# Side-chain replacements in a minibinder against a carrier domain-containing protein

The binder covers a surface of helices and adjoining loops on a carrier domain-containing protein from Alphaproteobacteria. Nonpolar side chains lie there alongside serines, threonines and several charged residues. All structures and binding outcomes described here are computed, and none has been tested by experiment.

Target sequence, possibly one domain of the protein: MKLNEDTLLSYLHETLSVSDVRVESTLFSSGLLDSVSMVNLLTFIEQAGGMVIRAEDVTLQNFDTPARILRFVEAAA

Starting binder, 81 residues: DEEEEIDIDMFSDEQLAFARDALRDARDNLESALGLDRALRRLIRRVKENGDDEDSRRLVSFLKLIMSILRKIIKRLKRRQ

Backbone model:
Amino acid sequence: MKLNEDTLLSYLHETLSVSDVRVESTLFSSGLLDSVSMVNLLTFIEQAGGMVIRAEDVTLQNFDTPARILRFVEAAA
Amino acid sequence: DEEEEIDIDMFSDEQLAFARDALRDARDNLESALGLDRALRRLIRRVKENGDDEDSRRLVSFLKLIMSILRKIIKRLKRRQ
Repeated sequence: MKLNEDTLLSYLHETLSVSDVRVESTLFSSGLLDSVSMVNLLTFIEQAGGMVIRAEDVTLQNFDTPARILRFVEAAA
Repeated sequence: DEEEEIDIDMFSDEQLAFARDALRDARDNLESALGLDRALRRLIRRVKENGDDEDSRRLVSFLKLIMSILRKIIKRLKRRQ
């Protein structure tokens, strides 16, 4: 499974049922994702990215926008 | 309740802020809280299946912190119903 901008935004669209999510859209701080979606997103990132998310990386700085998530995943690859 | 003792000082303010946001919808909605409990248990299982190193153990501890708070929320919500 590949994790890139297209697959991440497609996942968010299917999970959020929101057609207007952009790479700079805030996901958690805006309330766009509910609590279950936040955890399911972490699960998706681990699965699709093939990486171990460290506890200290689980922060809004790393996860609050698609752009931040992609940057985090790229750095971990 | 059988819970690992969780030392909140092991987690940064940024991680605790994330935990607070993750619990936001569950605080007053039993269906959301039950769904979150299932999602957390699934994620914990996957992290444990990926490895048993220190990073994996710390992540499981963080997720269990969230889950321990969530289970207290669920108990409170069930009393109100």

Three binder helices meet the target. Helix 1 sets F18 against target F28, M38, L42, V58 and T59. Helix 2 follows the target helix bearing V39 and T43, and helix 3 lies over target I53 to V58. Each variant is made from, and compared with, the incumbent, meaning the best design so far.

## 1. L43R and D55G

With L43R and D55G, the design is predicted to bind far worse. In the incumbent, L43 of helix 2 rests against target V39, L42 and T43, while D55 of helix 3 meets target R54. The variant cannot be placed reliably on the target. A bulky charge near nonpolar residues or a helix-loosening glycine could be responsible.

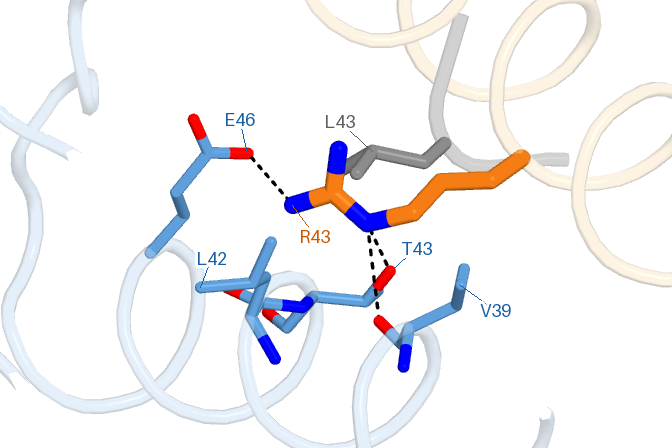
Binder L43R, with the old side chain in gray, the new one in orange, and target V39, L42, T43 and E46 in blue. Each close-up shows one of several predicted models, with close polar atoms joined by dashes; a bond that most other predictions lack is treated as absent in the text.

## 2. D21V and A22M

D21V and A22M, both in helix 1, give much higher predicted affinity. D21 only grazes the target, whereas valine lies against target F28 and M38. Methionine keeps the backbone hydrogen bond from position 22 to target S35 and adds contact with target M38 and V39. Binder R24 gains a hydrogen bond to the target S29 backbone, although some contacts lapse, including that of binder F18 with target M38. Better coverage of nonpolar surface probably explains the gain. Both replacements are carried forward.

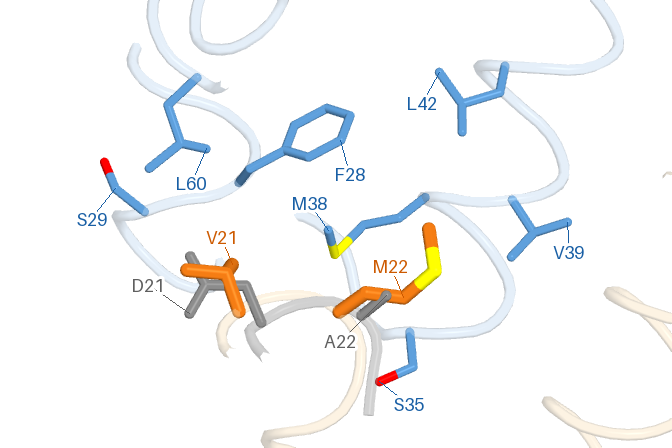
Binder D21V and A22M with target F28, S35, M38 and V39.

## 3. L40S and D55L

The pair L40S and D55L is expected to hurt considerably. Serine in helix 2 nearly gives up the contact of L40 with target V39, which binder M22 also loses. L55 still meets target R54 and adds target V52, while binder F18 trades target L42 for F63. Uncovering target V39 is a plausible cost, though neither replacement is isolated.

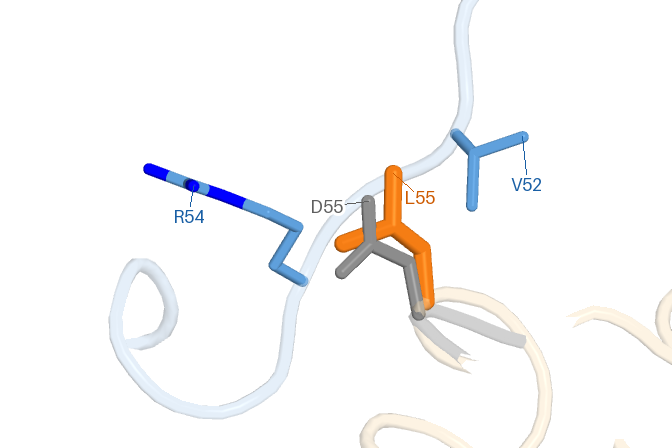
Binder D55L beside target V52 and R54.

## 4. V21I and L36F

Predicted affinity is about the same after V21I and L36F. Isoleucine retains target F28 and M38 and reaches target L60, and F36 in helix 2 adds target V39 to its contact with target S35. Losses may offset these gains: binder F18 leaves target L42, M22 leaves target V39, and R24 releases target S29. The incumbent stays.

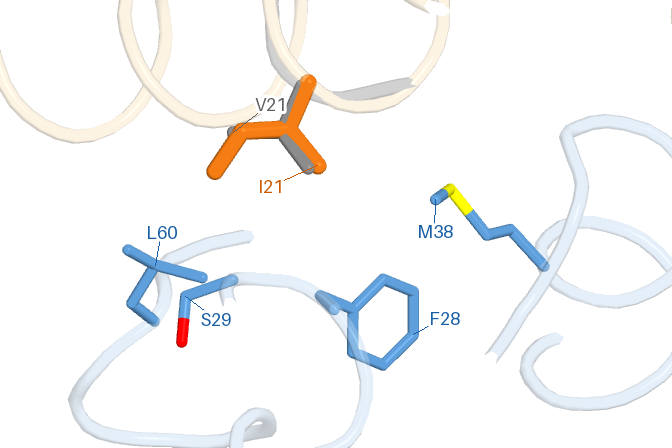
Binder V21I among target F28, S29, M38 and L60.

## 5. E14S and F62I

A variant carrying E14S and F62I is predicted to bind much worse. Position 14 in helix 1 touches target T59 with either side chain. In helix 3, isoleucine meets target A55 in place of V58, while binder L59 loses target A55 and binder Q15 loses target E56. The shorter, branched residue may lack the reach of phenylalanine, and serine may weaken helix 1.

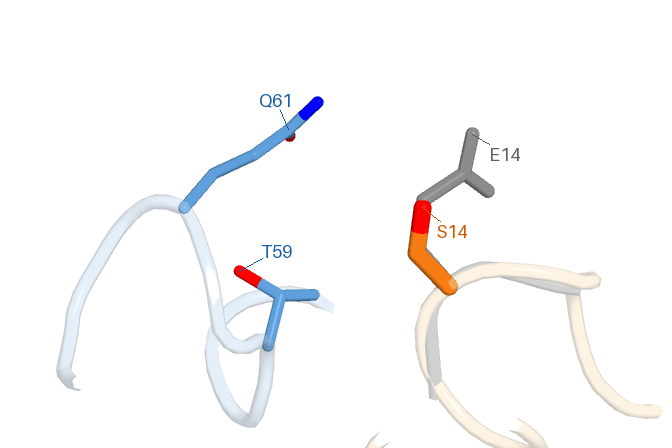
Binder E14S near target T59 and Q61.

## 6. F18W and D25Y

F18W with D25Y lowers predicted affinity sharply. Tryptophan keeps the partners of F18 (target F28, L42, V58, T59 and L60) and adds target M38. Further along helix 1, tyrosine moves to target G31, escaping the like charge of target D34 but giving up a hydrogen bond to the target S35 backbone. Either larger ring may fit poorly despite its new contact.

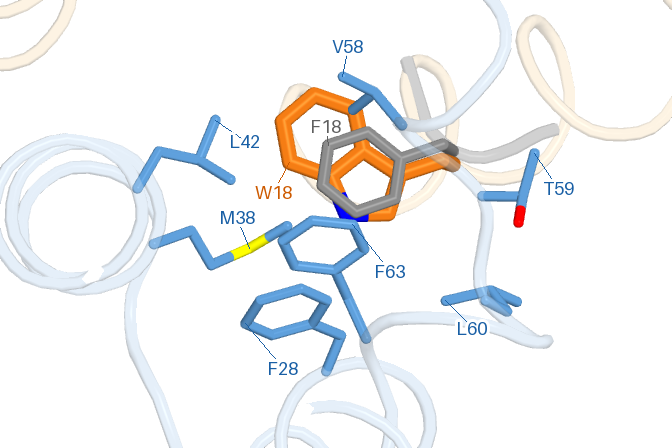
Binder F18W with target F28, M38, L42, V58, T59 and L60.

## 7. R24Q and D25N

Introducing R24Q and D25N is expected to hurt. R24 hydrogen-bonds to the backbone of target F28 and S29, whereas glutamine finds no lasting partner. Asparagine removes the charge near target D34 but loses the bond to target S35 and only skims the surface. The lost contacts may outweigh any relief of repulsion.

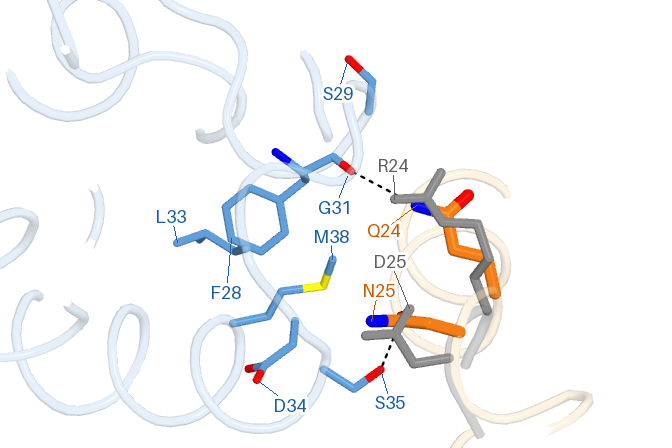
Binder R24Q and D25N alongside target F28, S29, D34 and S35.

## 8. Q15E and R46E

Predicted affinity is far lower with Q15E and R46E. In helix 1, the hydrogen bond from position 15 shifts from the backbone of target A55 to that of target E56. In helix 2, the new glutamate hydrogen-bonds to target Q47, which arginine simply touches. These contacts do not explain the drop, but added negative charge near target E56 and E46 might.

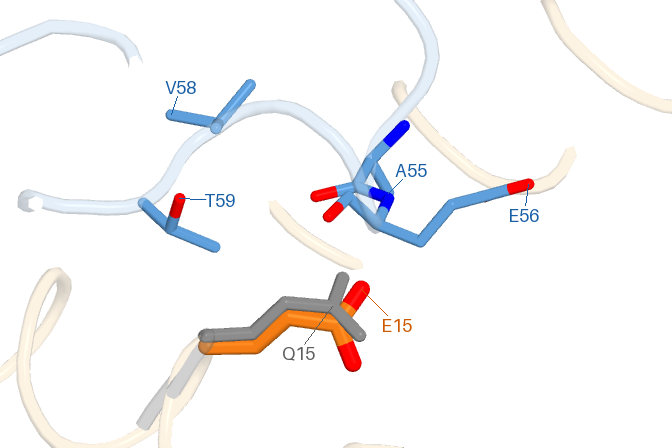
Binder Q15E next to target A55, E56, V58 and T59.

## 9. L43K and R46Y

With L43K and R46Y, the design is predicted to bind better. Lysine gives up target L42 but keeps target V39, hydrogen-bonds to target T43 and forms a salt bridge with target E46. Its nonpolar stem and charged tip appear to suit this boundary between nonpolar and polar surface. Tyrosine lies against target T43 instead of Q47. Binder A39 gains target V36, while binder D25 draws away from target D34 and S35. Both replacements enter the incumbent.

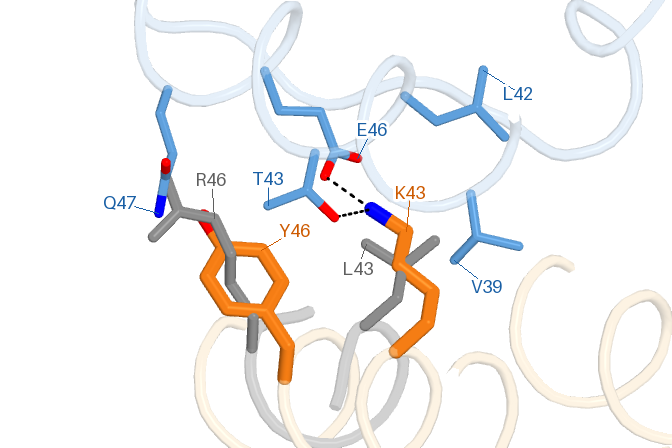
Binder L43K and R46Y with target V39, L42, T43, E46 and Q47.

## 10. R24P and L40E

R24P and L40E are expected to hurt severely. The incumbent has R24 bonded to the backbone of target F28 and S29, with L40 just brushing target V39. No dependable bound arrangement emerges for the variant. Proline probably distorts helix 1, and glutamate may be poorly tolerated in place of a nonpolar residue.

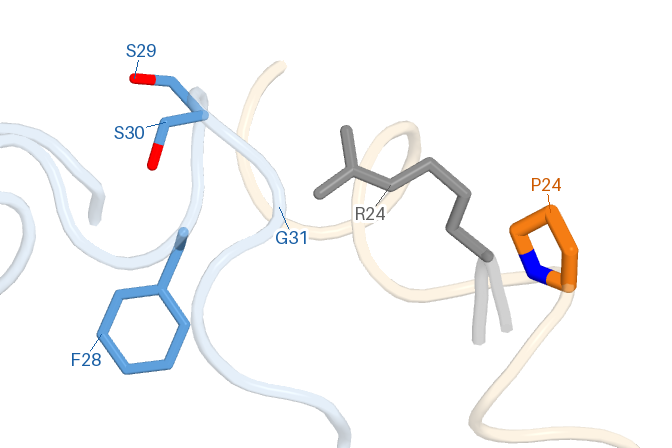
Binder R24P by target F28, S29, S30 and G31.

## 11. F18W and Y46N

Combining F18W with Y46N gives lower predicted affinity. Tryptophan again adds target M38, while asparagine loses the tyrosine's contact with target T43 and scarcely reaches target E46. Both tryptophan variants fall behind, which suggests that the larger ring offers little, although each includes a second replacement.

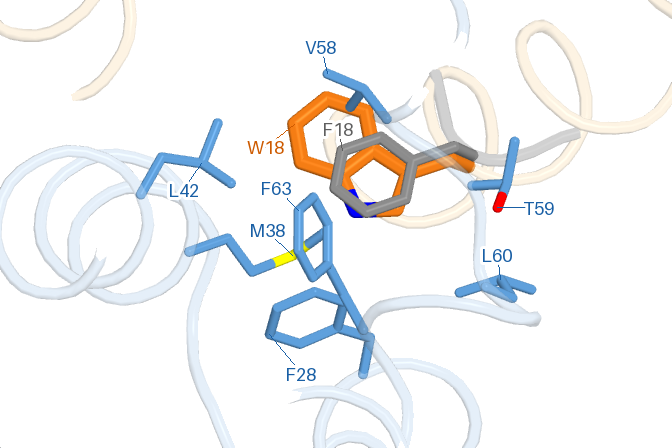
Binder F18W amid target F28, M38, L42, V58, L60 and F63.

## 12. A39K and F62R

The variant with A39K and F62R is predicted to bind far worse. In the incumbent, A39 of helix 2 sits against target V36 and V39, and F62 covers target V58. The variant's position on the target is uncertain, so its contacts cannot be read. Directing long, charged side chains at valines is a likely cause.

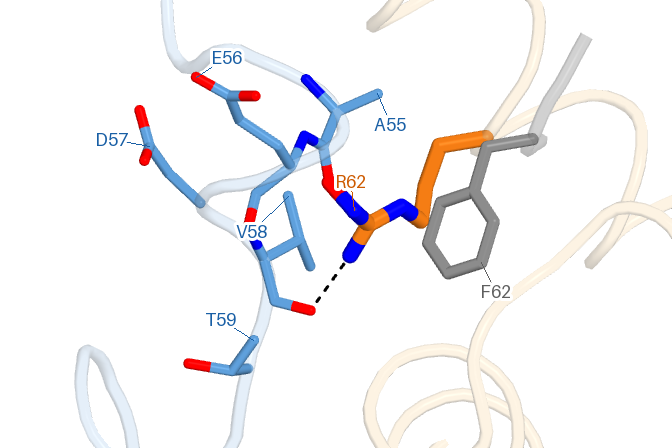
Binder F62R with target A55, E56, D57, V58 and T59.

## 13. Q15G and L36I

After Q15G and L36I, predicted affinity is much lower. Glycine loses the hydrogen bond to the target A55 backbone and the contacts with target A55 and E56. Isoleucine touches target S35 as leucine does, and binder D25 gains hydrogen bonds to that serine. The missing glutamine side chain, perhaps with a more flexible helix, seems the likelier cause.

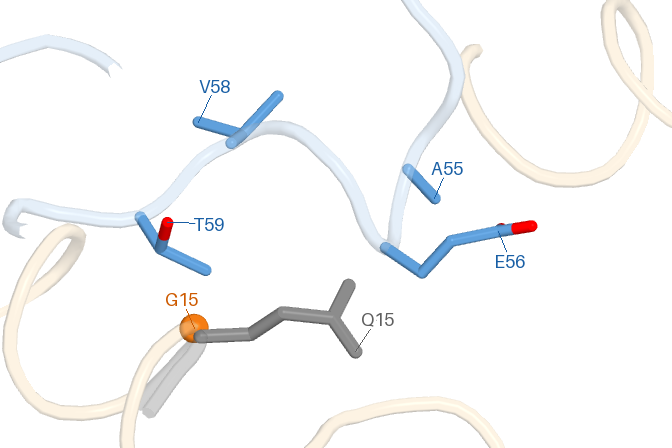
Binder Q15G opposite target A55, E56, V58 and T59.

## 14. R24H and A39L

Together, R24H and A39L are expected to hurt greatly. Histidine loses the hydrogen bonds to the backbone of target F28 and S29. Leucine meets target V36 and V39 just as alanine does, but binder K43 loses target V39 and T43, and binder Y46 also leaves target T43. Extra bulk at position 39 may lever helix 2 away.

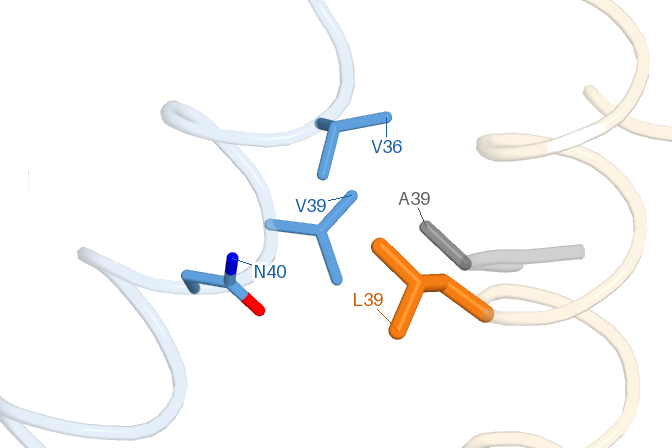
Binder A39L facing target V36, V39 and N40.

## 15. Q15Y and K43M

Q15Y and K43M yield a design predicted to bind much worse. Tyrosine preserves the glutamine's contacts and adds a hydrogen bond to the target E56 backbone, though binder L59 loses target A55. Methionine lies against target V39 and L42 but lacks the lysine's polar links to target T43 and E46. Their loss, or crowding by the tyrosine, could account for the result.

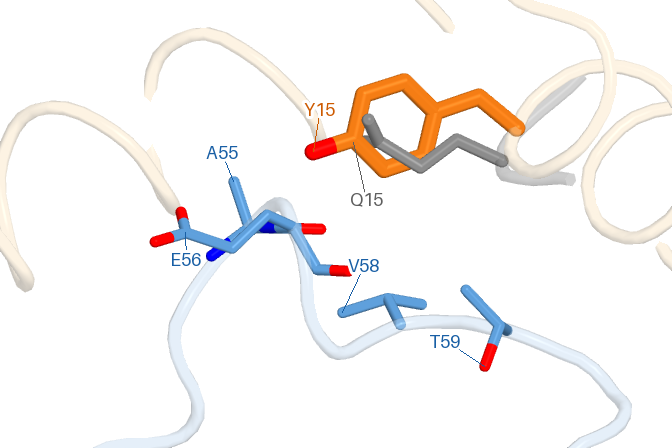
Binder Q15Y with target A55, E56, V58 and T59.

## 16. M22S and K43S

Predicted affinity is lower for M22S with K43S. S22 keeps the backbone hydrogen bond to target S35 and the contact with target M38, but no longer reaches target V39. S43 loses the salt bridge and makes only glancing contact with target V39 and T43. Serine appears too short to cover this target helix from either position.

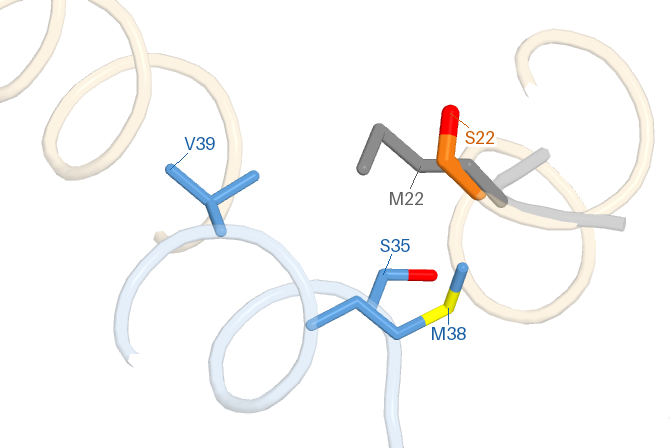
Binder M22S near target S35, M38 and V39.

## 17. I6V and D28N

I6V and D28N leave predicted affinity essentially unchanged. Neither position 6, in a loop, nor position 28, in helix 1, has a persistent target contact before or after. Conservative replacements outside the interface plausibly matter little, and the incumbent is retained.

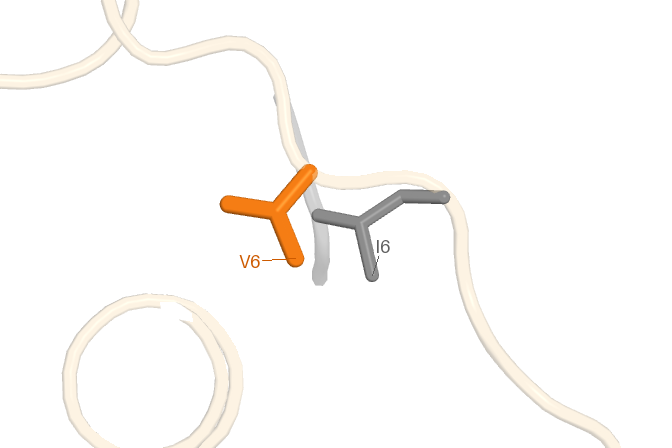
Binder I6V, with no target residue close enough to be drawn.

## 18. E14A and R24V

With E14A and R24V, the design is predicted to bind about as well as the incumbent. Alanine maintains contact with target T59. Valine loses the arginine's bonds to target F28 and S29, while binder D25 gains hydrogen bonds to target S35 that may compensate. Neither E14 nor R24 therefore seems indispensable, and earlier losses involving them may reflect the particular substitute or the accompanying replacement. The variant is not carried forward.

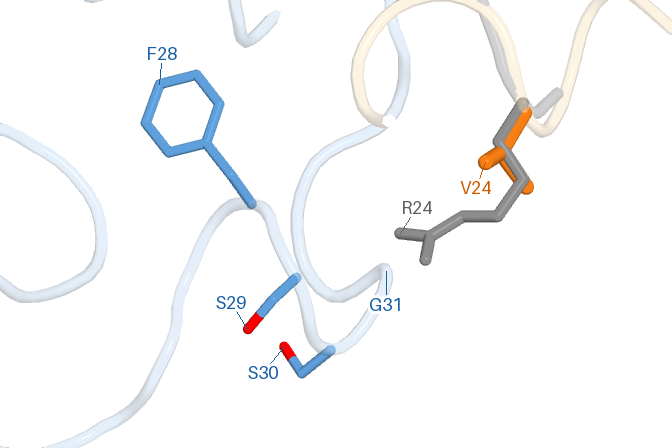
Binder R24V beside target F28, S29, S30 and G31.

## 19. F18E and D25F

F18E and D25F lead to far lower predicted affinity. In the incumbent, F18 nestles among target F28, L42, V58, T59 and L60, whereas D25 hardly engages the target. The variant has no well-defined modelled binding position. Placing a charge in this largely nonpolar pocket is the most likely cause, although D25F may contribute.

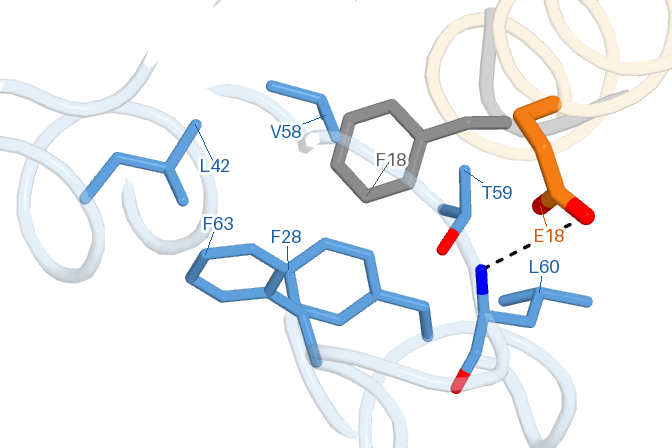
Binder F18E with target F28, L42, V58, T59, L60 and F63.

## The final design

The best design overall carries D21V, A22M, L43K and R46Y. It is predicted to bind far better than the start, and its interface is modelled with confidence.

Final sequence: DEEEEIDIDMFSDEQLAFARVMLRDARDNLESALGLDRALRRKIRYVKENGDDEDSRRLVSFLKLIMSILRKIIKRLKRRQ

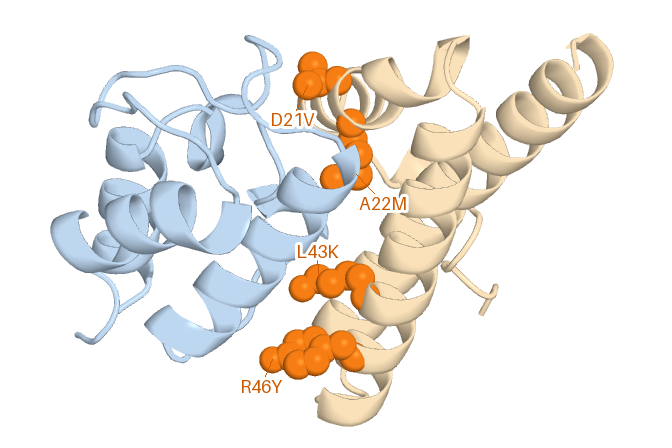
The whole final complex, with the target in pale blue, the binder in pale orange and side chains that differ from the start as orange spheres.

## What the target wants from a binder

The predictions favor nonpolar side chains over target F28, M38, V39, L42 and V58. Binder F18 occupies the main pocket, V21 and M22 extend the coverage, and F62 lies over target V58. Position 39 appears best kept small, as alanine, against target V36 and V39.

Around this patch, they favor polar groups with enough reach to find a partner. Binder Q15 bonds to the target A55 backbone, and K43 links target T43 and E46, with binder Y46 alongside. Binder positions 14, 21, 24 and 36 tolerate some replacements without a predicted gain.

Features to avoid appear to be charges facing the nonpolar patch, added acids near target E46 and E56, glycine or proline within the helices, and side chains too short to cover target V39. Larger residues that add contacts do not necessarily raise predicted affinity. Because every variant combines two replacements, these preferences for individual positions remain inferences.